# Side-chain substitutions in a minibinder against a Mesocestoides corti SCP domain

The target is an SCP domain-containing protein from Mesocestoides corti.

Target sequence: MKQGIVCLLALLCYAAARVPSRDERHLIMEAHRNIRERVSPSASDMKIMKYSKQLEKQAEMSLTACVIEEHIVTAYSDNETQNLRIFIDEEPTFVNMIYAYAEDEEFYDFENNTCTRECSGYKRIVWANSTRVGCAMHKCGAYGPKHQHPIYTVICQYDPIRKNSAMFDNCL

Starting minibinder: MRKRKPYFKQERRRIIIIDPDGNETEFEKDADVYYDEDDKPVPAILQQVPLLAKYKVKDHYFNDKGELVIILKEPR

Predicted starting complex, target first:
């Protein structure tokens, strides 16, 4: 009983996940649409992406979004179709995460389907065959000797799994 | 006033991961490094590293070259 009370309070203090509101879901989809419509070279086969509460639930239930061991905070993806990003101090928006990955377009080599620096998150956003996305945010507690630096992780889960081919076909 | 306010800085660091069998994996990655009130770096946040999905972390530190060393223990 007493030990259970302490465990419950600790869980309430450290592991808090939330799903997007209706307005946030609209902004998530608008961001994806904007990015997917503006790929270079222009895509001829970009499918319409829809929001998925099923994928949202997967993102919400992640056990790897907030791993703290020996005073190091880590996060890693459960699968190949998940975008995950850690933010420090200020609670991010879902759109912040999506456009942060969109900036990695500059590292994407369409001709060879390769990245000159890490750009896998961008590739997941623009994969022409991806039709669903769902996201969640995790509050991971706080870092620092006085716990003065809140840590957040945003996760977006996509389907289907990306193929080892060009992310989209061009109009040429 | 007297000391610097602690802060995070994203820095590209060489990372050395030592698994329980003593095998070393080395790569470069952007890491979030915490600088304390004395402006000394502490390893703080690292994401999207496959070996960290497989093994629990035993220890970590910056070595004399400023490389991030992560020592792993038993599988998750």
């Amino acid at each position: 009983m007493k030990q259970g009370i302490v465990c419950l309070l600790a869980l309430l203090c450290y592991a808090a996940a939330r799903v997007p509101s209706r307005d946030e879901r609209h902004l998530i989809m608008e961001a994806h649409r904007n990015i997917r419509e503006r790929v270079s070279p222009s895509a001829s086969d970009m499918k319409i992406m829809k929001y998925s509460k099923q994928l949202e639930k997967q993102a919400e239930m992640s056990l790897t979004a907030c791993v703290i061991e020996e005073h190091i905070v880590t996060a890693y993806s459960d699968n190949e179709t998940q975008n995950l990003r850690i933010f420090i101090d200020e609670e991010p928006t879902f759109v912040n995460m999506i456009y942060a990955y969109a900036e990695d377009e500059e590292f994407y080599d369409f001709e060879n389907n390769t990245c000159t620096r890490e750009c896998s998150g961008y590739k997941r956003i623009v994969w022409a065959n991806s039709t669903r996305v769902g996201c969640a945010m995790h509050k991971c507690g706080a870092y620092g000797p006085k716990h003065q630096h809140p840590i957040y992780t945003v996760i977006c889960q996509y389907d289907p799994i990306r193929k080892n081919s060009a992310m989209f076909d061009n109009c040429l | 006033m007297r000391k610097r306010k602690p802060y995070f800085k994203q820095e590209r660091r060489r990372i050395i991961i030592i698994d329980p069998d003593g095998n070393e994996t080395e790569f470069e990655k952007d890491a979030d490094v915490y600088y304390d009130e004395d402006d000394k770096p502490v390893p703080a946040i690292l994401q999207q590293v496959p070996l960290l999905a497989k093994y629990k972390v035993k220890d970590h530190y910056f070595n004399d070259k400023g490389e991030l060393v992560i020592i792993l223990k038993e599988p998750r």

All structures and binding outcomes here are computed by a model of the interface, and none is measured.

## The binder's third strand and the loop and helix beyond it

The first step is A44Y, in the binder's third strand. A44 forms a backbone hydrogen bond with target V73 and rests against target Y143. The substitution is predicted to be advantageous and becomes the template, the design on which the next step builds. Y44 pairs its backbone with target H71 as well as V73, while binder V42 and P43 take over the packing on Y143. The benefit probably comes from longer strand pairing, even though binder F8 and D32 lose some contacts.

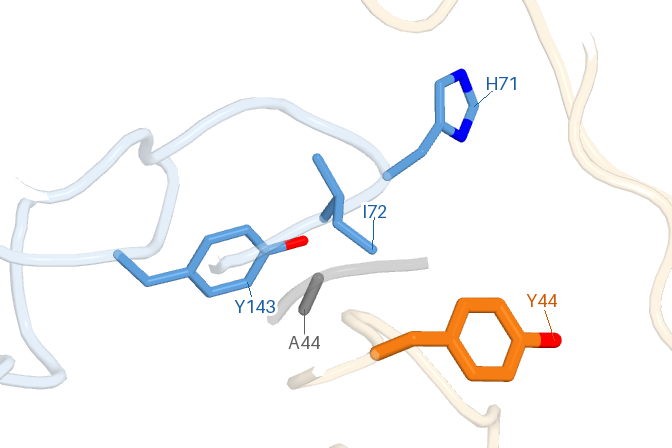
A44Y near target H71, I72 and Y143, with the old side chain gray, the new one orange and target residues blue. Here and below, any dashes link polar atoms that lie close in one sampled model; a bond that most other predictions lack is treated as absent in the text.

P50L replaces a proline in the binder's helix that lies against target Y76. The variant ranks far lower and is dropped. The model cannot place it reliably, so no new contacts are available to explain the result. Leucine's branched shape may fit poorly here.

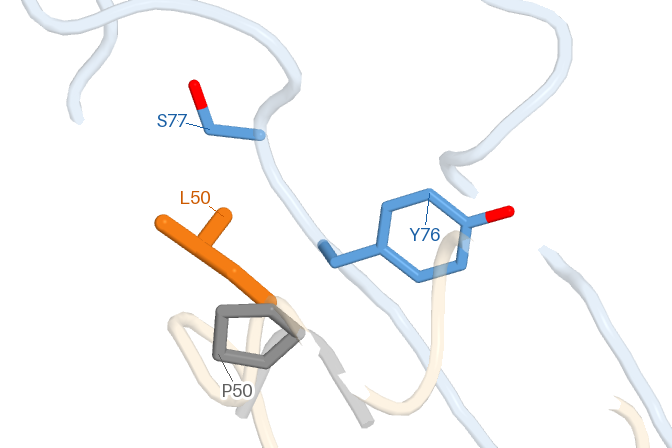
P50L with target Y76 and S77.

In the binder loop after the third strand, Q47K replaces a glutamine that packs against target R85 and I86 and hydrogen-bonds to the I86 backbone. Binding is predicted to be much worse, and the template stands. The variant has no dependable bound position. Lysine lacks the amide that suits a backbone partner, and its positive charge may be repelled by R85.

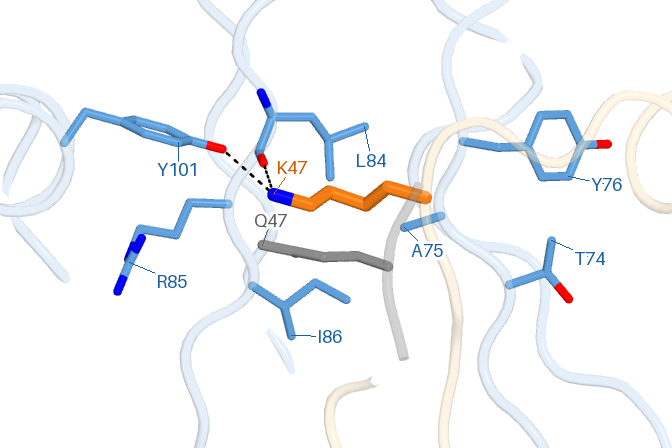
Q47K among target T74, A75, Y76, L84, R85, I86 and Y101.

P50K returns to the binder proline on target Y76. It comes out ahead in the prediction, making A44Y+P50K the template. K50 keeps the Y76 contact, and the backbone of binder V49 gains a hydrogen bond to target T74. Removing proline cannot be the whole explanation, given the leucine result. Lysine may lay its flexible chain along the ring while leaving its charge in water.

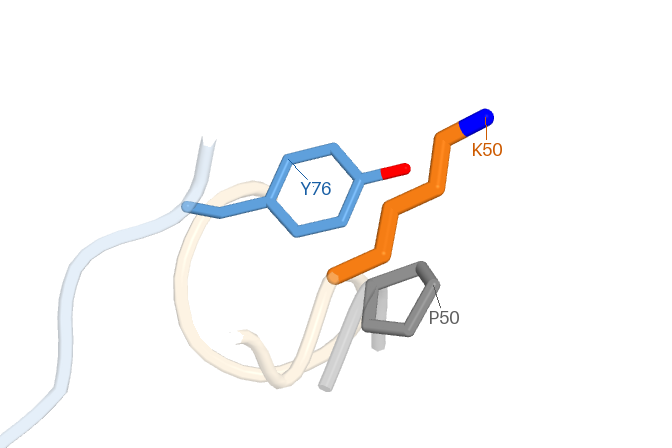
P50K beside target Y76.

Next is Q48H. Binder Q48 pairs its backbone with target A75, touches Y76 and hydrogen-bonds to the S77 backbone. The change is predicted to destabilize the complex greatly and is not kept. H48 preserves the A75 pairing but trades Y76 and S77 for hydrogen bonds to target Y101 and the L84 backbone. The V49–T74 bond and a salt bridge from binder K29 to target E118 also disappear. The new bonds apparently cannot replace glutamine's hold on the target loop.

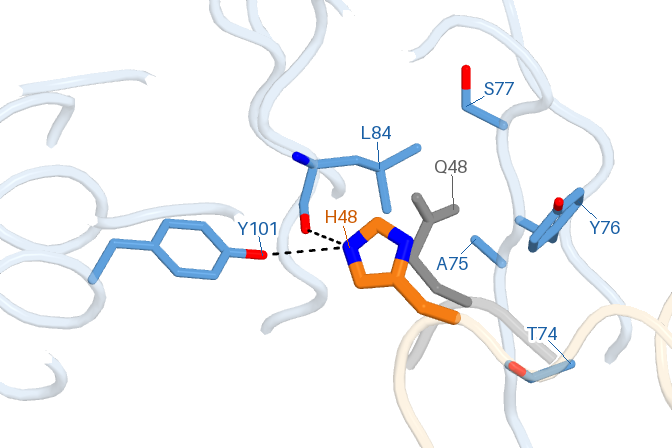
Q48H with target T74, A75, Y76, S77, L84 and Y101.

V49Y enlarges the neighboring binder residue, whose backbone hydrogen-bonds to target T74. This variant falls far behind in the prediction and is discarded. Its placement is too uncertain to interpret, though a bulky ring could disturb the loop that carries Q47 and Q48.

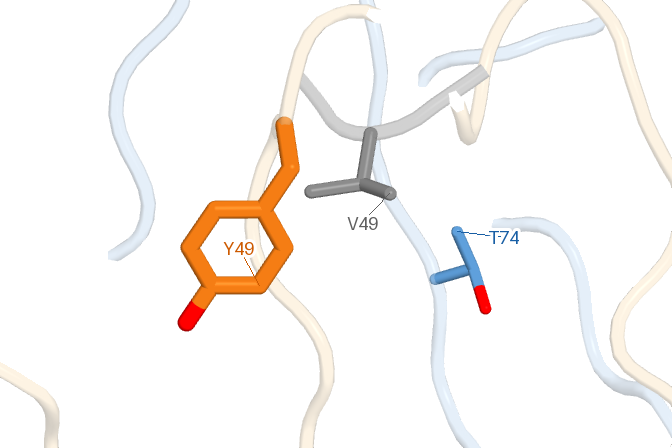
V49Y beside target T74.

## The flanking strands and the C-terminus

K58I alters the binder's fourth strand, where the lysine only grazes target E70. It is predicted to be severely damaging, so the template is unchanged. No trustworthy complex emerges, and so faint a contact does not explain so large a loss. Longer-range attraction to the acidic E69 and E70 of the target may contribute.

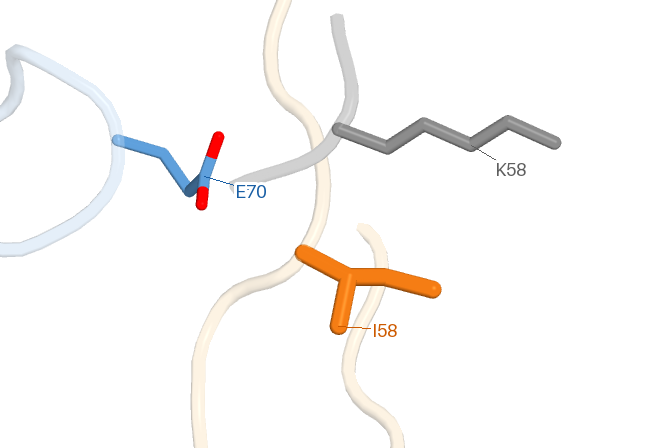
K58I near target E70.

In the binder's first strand, R12Y replaces an arginine that lies against target R117, putting like charges close together. The variant ranks lower and is set aside. Y12 still touches R117, but the K29–E118 salt bridge is lost, as are contacts from binder V42 and P43, while binder F8, D32 and Y34 gain packing. These shifts may outweigh any relief of repulsion.

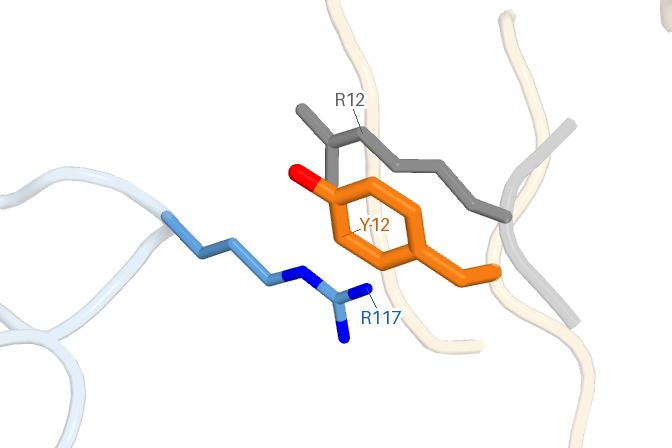
R12Y beside target R117.

R76Q changes the binder's last residue, which packs against target V67 and E69 and forms a salt bridge with E69. It is predicted to bind far worse and is not carried forward. The model finds no convincing arrangement for the pair. Glutamine is polar but neutral, so loss of the salt bridge is a plausible cause.

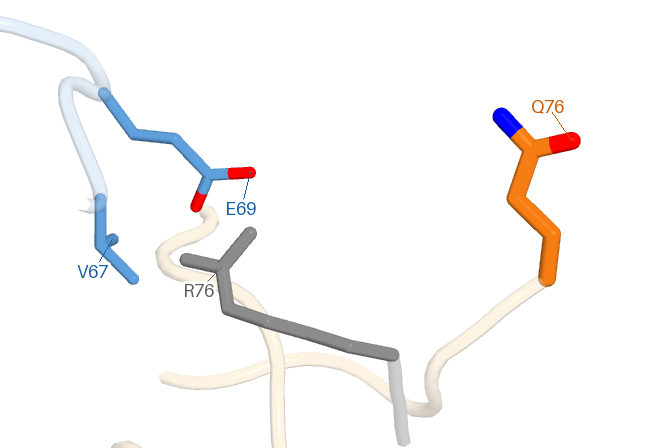
R76Q with target V67 and E69, the variant laid onto the earlier design's pose.

## Around the paired strands

P43G removes a binder proline that contacts target H71, V73, I88 and Y143. The substitution is predicted to stabilize the complex, and the template becomes P43G+A44Y+P50K. G43 only brushes H71 and Y143, binder V42 loses its packing on both, and the V49–T74 bond goes. However, binder F8 regains target Y143 and H149, and binder D32 regains target I88. Glycine's small size or flexibility may let the neighboring strands settle closer.

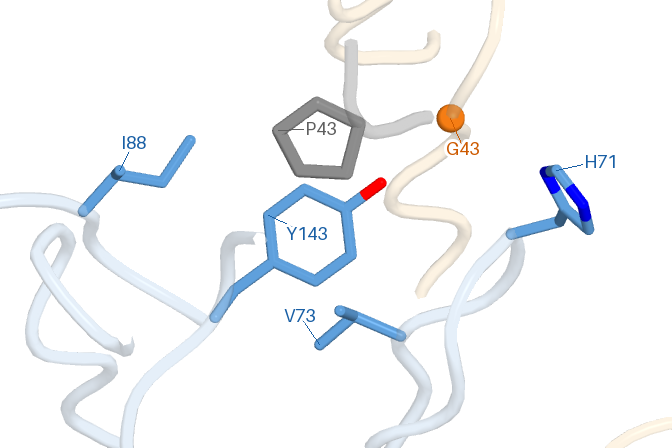
P43G among target H71, V73, I88 and Y143.

G43Q puts a side chain back at this binder position, where glycine makes only light contact with target H71 and Y143. It comes out behind in the prediction, and glycine stays. Q43 packs on both residues and hydrogen-bonds to the backbone of target E70, while binder V49 and V57 gain backbone hydrogen bonds. The added contacts do not explain the decline, but both proline and glutamine trail glycine, suggesting a preference for minimal bulk.

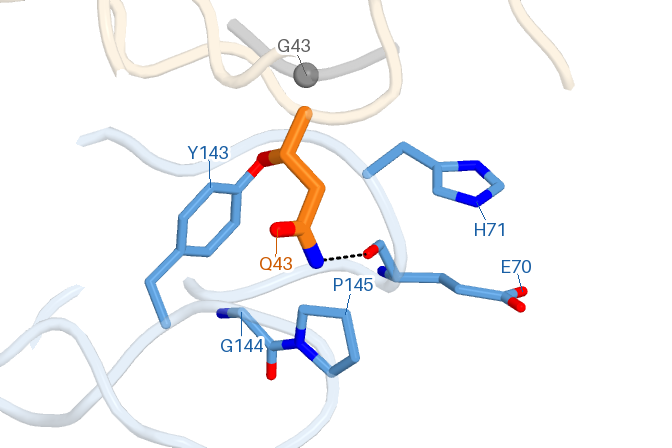
G43Q with target E70, H71, Y143, G144 and P145.

R76V revisits the binder arginine that touches target V67 and pairs with E69. The prediction is for worse binding, and the template keeps R76. V76 makes no consistent contact, and the backbone of binder L46 loses a hydrogen bond to target T74. As with glutamine, the missing charge is the likely cause, although the contacts do not show why valine costs less.

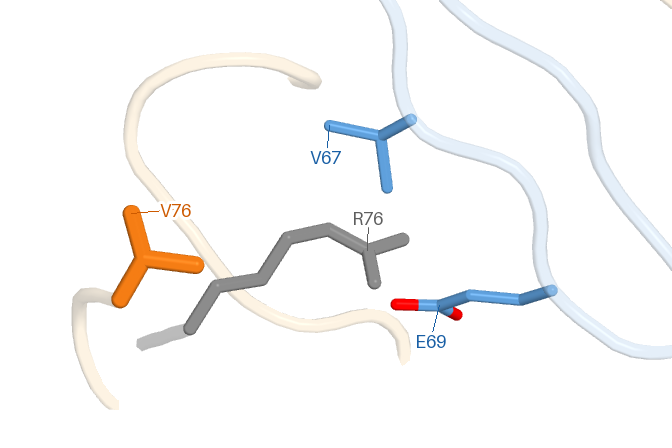
R76V with target V67 and E69.

L52Y replaces a leucine in the binder's helix that sits on target I72 and T74. It is predicted to be highly damaging and is dropped. Y52 has no lasting contact with the target, and the backbone bonds from binder V42 to target H71 and from binder L46 to target V73 are lost. The larger ring probably does not fit leucine's space and disrupts the strand pairing.

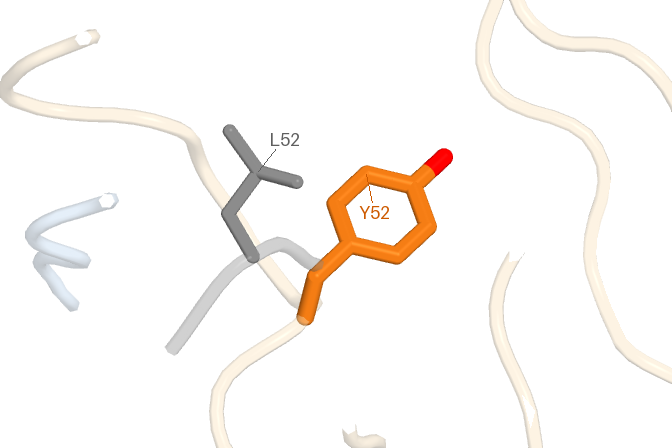
L52Y, with the old binder laid onto the new pose and no target residue close enough to draw.

L46A shortens a binder residue whose backbone hydrogen-bonds to target V73 and T74. The change is predicted to be tolerated, with about the same rank, and the template retains leucine. A46 keeps these bonds, while binder I45 loses target I86 and gains Y143. Position 46 seems to contribute mainly through its backbone.

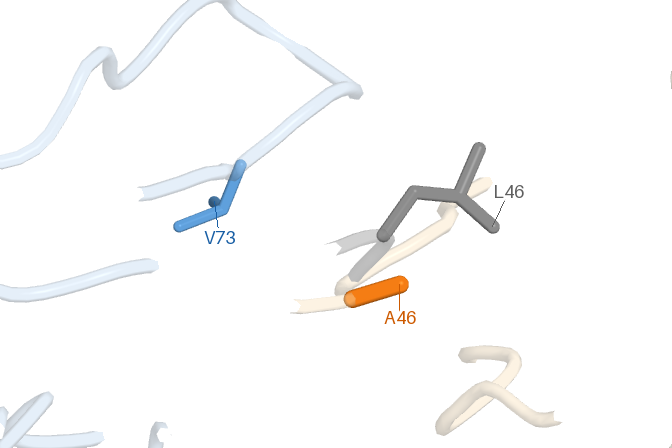
L46A beside target V73.

E28R reverses a charge in the binder's second strand, where the glutamate has no persistent target contact. Predicted binding is essentially unchanged, and the substitution is not adopted. R28 also stays clear of the target, which probably explains the indifference.

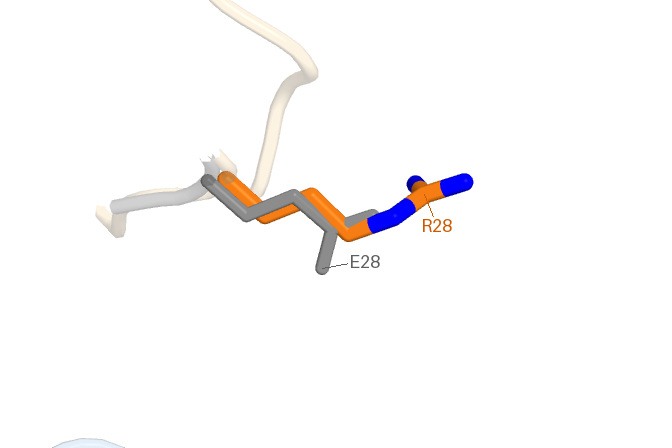
E28R, with no target residue close enough to draw.

## The resulting interface

The best design is P43G+A44Y+P50K. It is predicted to bind far better than the starting minibinder, and its modelled interface is confident.

Final sequence: MRKRKPYFKQERRRIIIIDPDGNETEFEKDADVYYDEDDKPVGYILQQVKLLAKYKVKDHYFNDKGELVIILKEPR

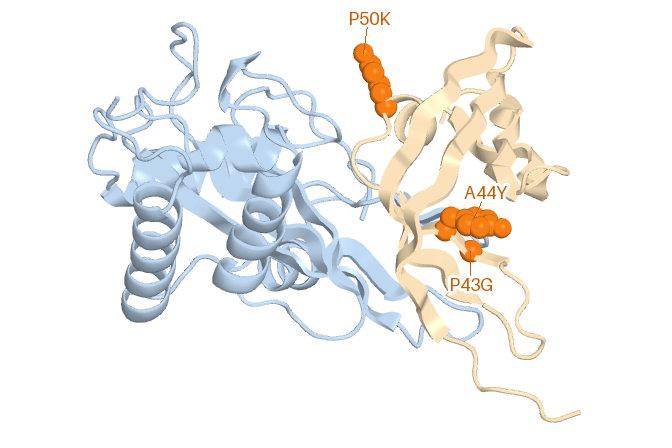
The final complex, with the target pale blue, the binder pale orange and the side chains that differ from the start as orange spheres.

The predictions favor a binder that pairs its backbone with the target from H71 to A75, through binder positions 42, 44, 46 and 48. Along this stretch they prefer glycine at 43 and tyrosine over alanine at 44, and accept leucine or alanine at 46. Binder I45, F8 and Y34 cover the target surface formed by V73, I86, I88, Y143 and H149, though no step tests them directly.

Beyond the strand, the predictions favor glutamines at binder 47 and 48, which hydrogen-bond to the backbone of target I86 and S77. They also favor lysine at 50 against target Y76, leucine at 52 against I72 and T74, and positive side chains at 58 and 76 near the acidic E70 and E69. The changes they disfavor are tyrosine at 12, 49 or 52, leucine at 50, lysine at 47, histidine at 48, glutamine at 43, and neutral replacements for K58 or R76.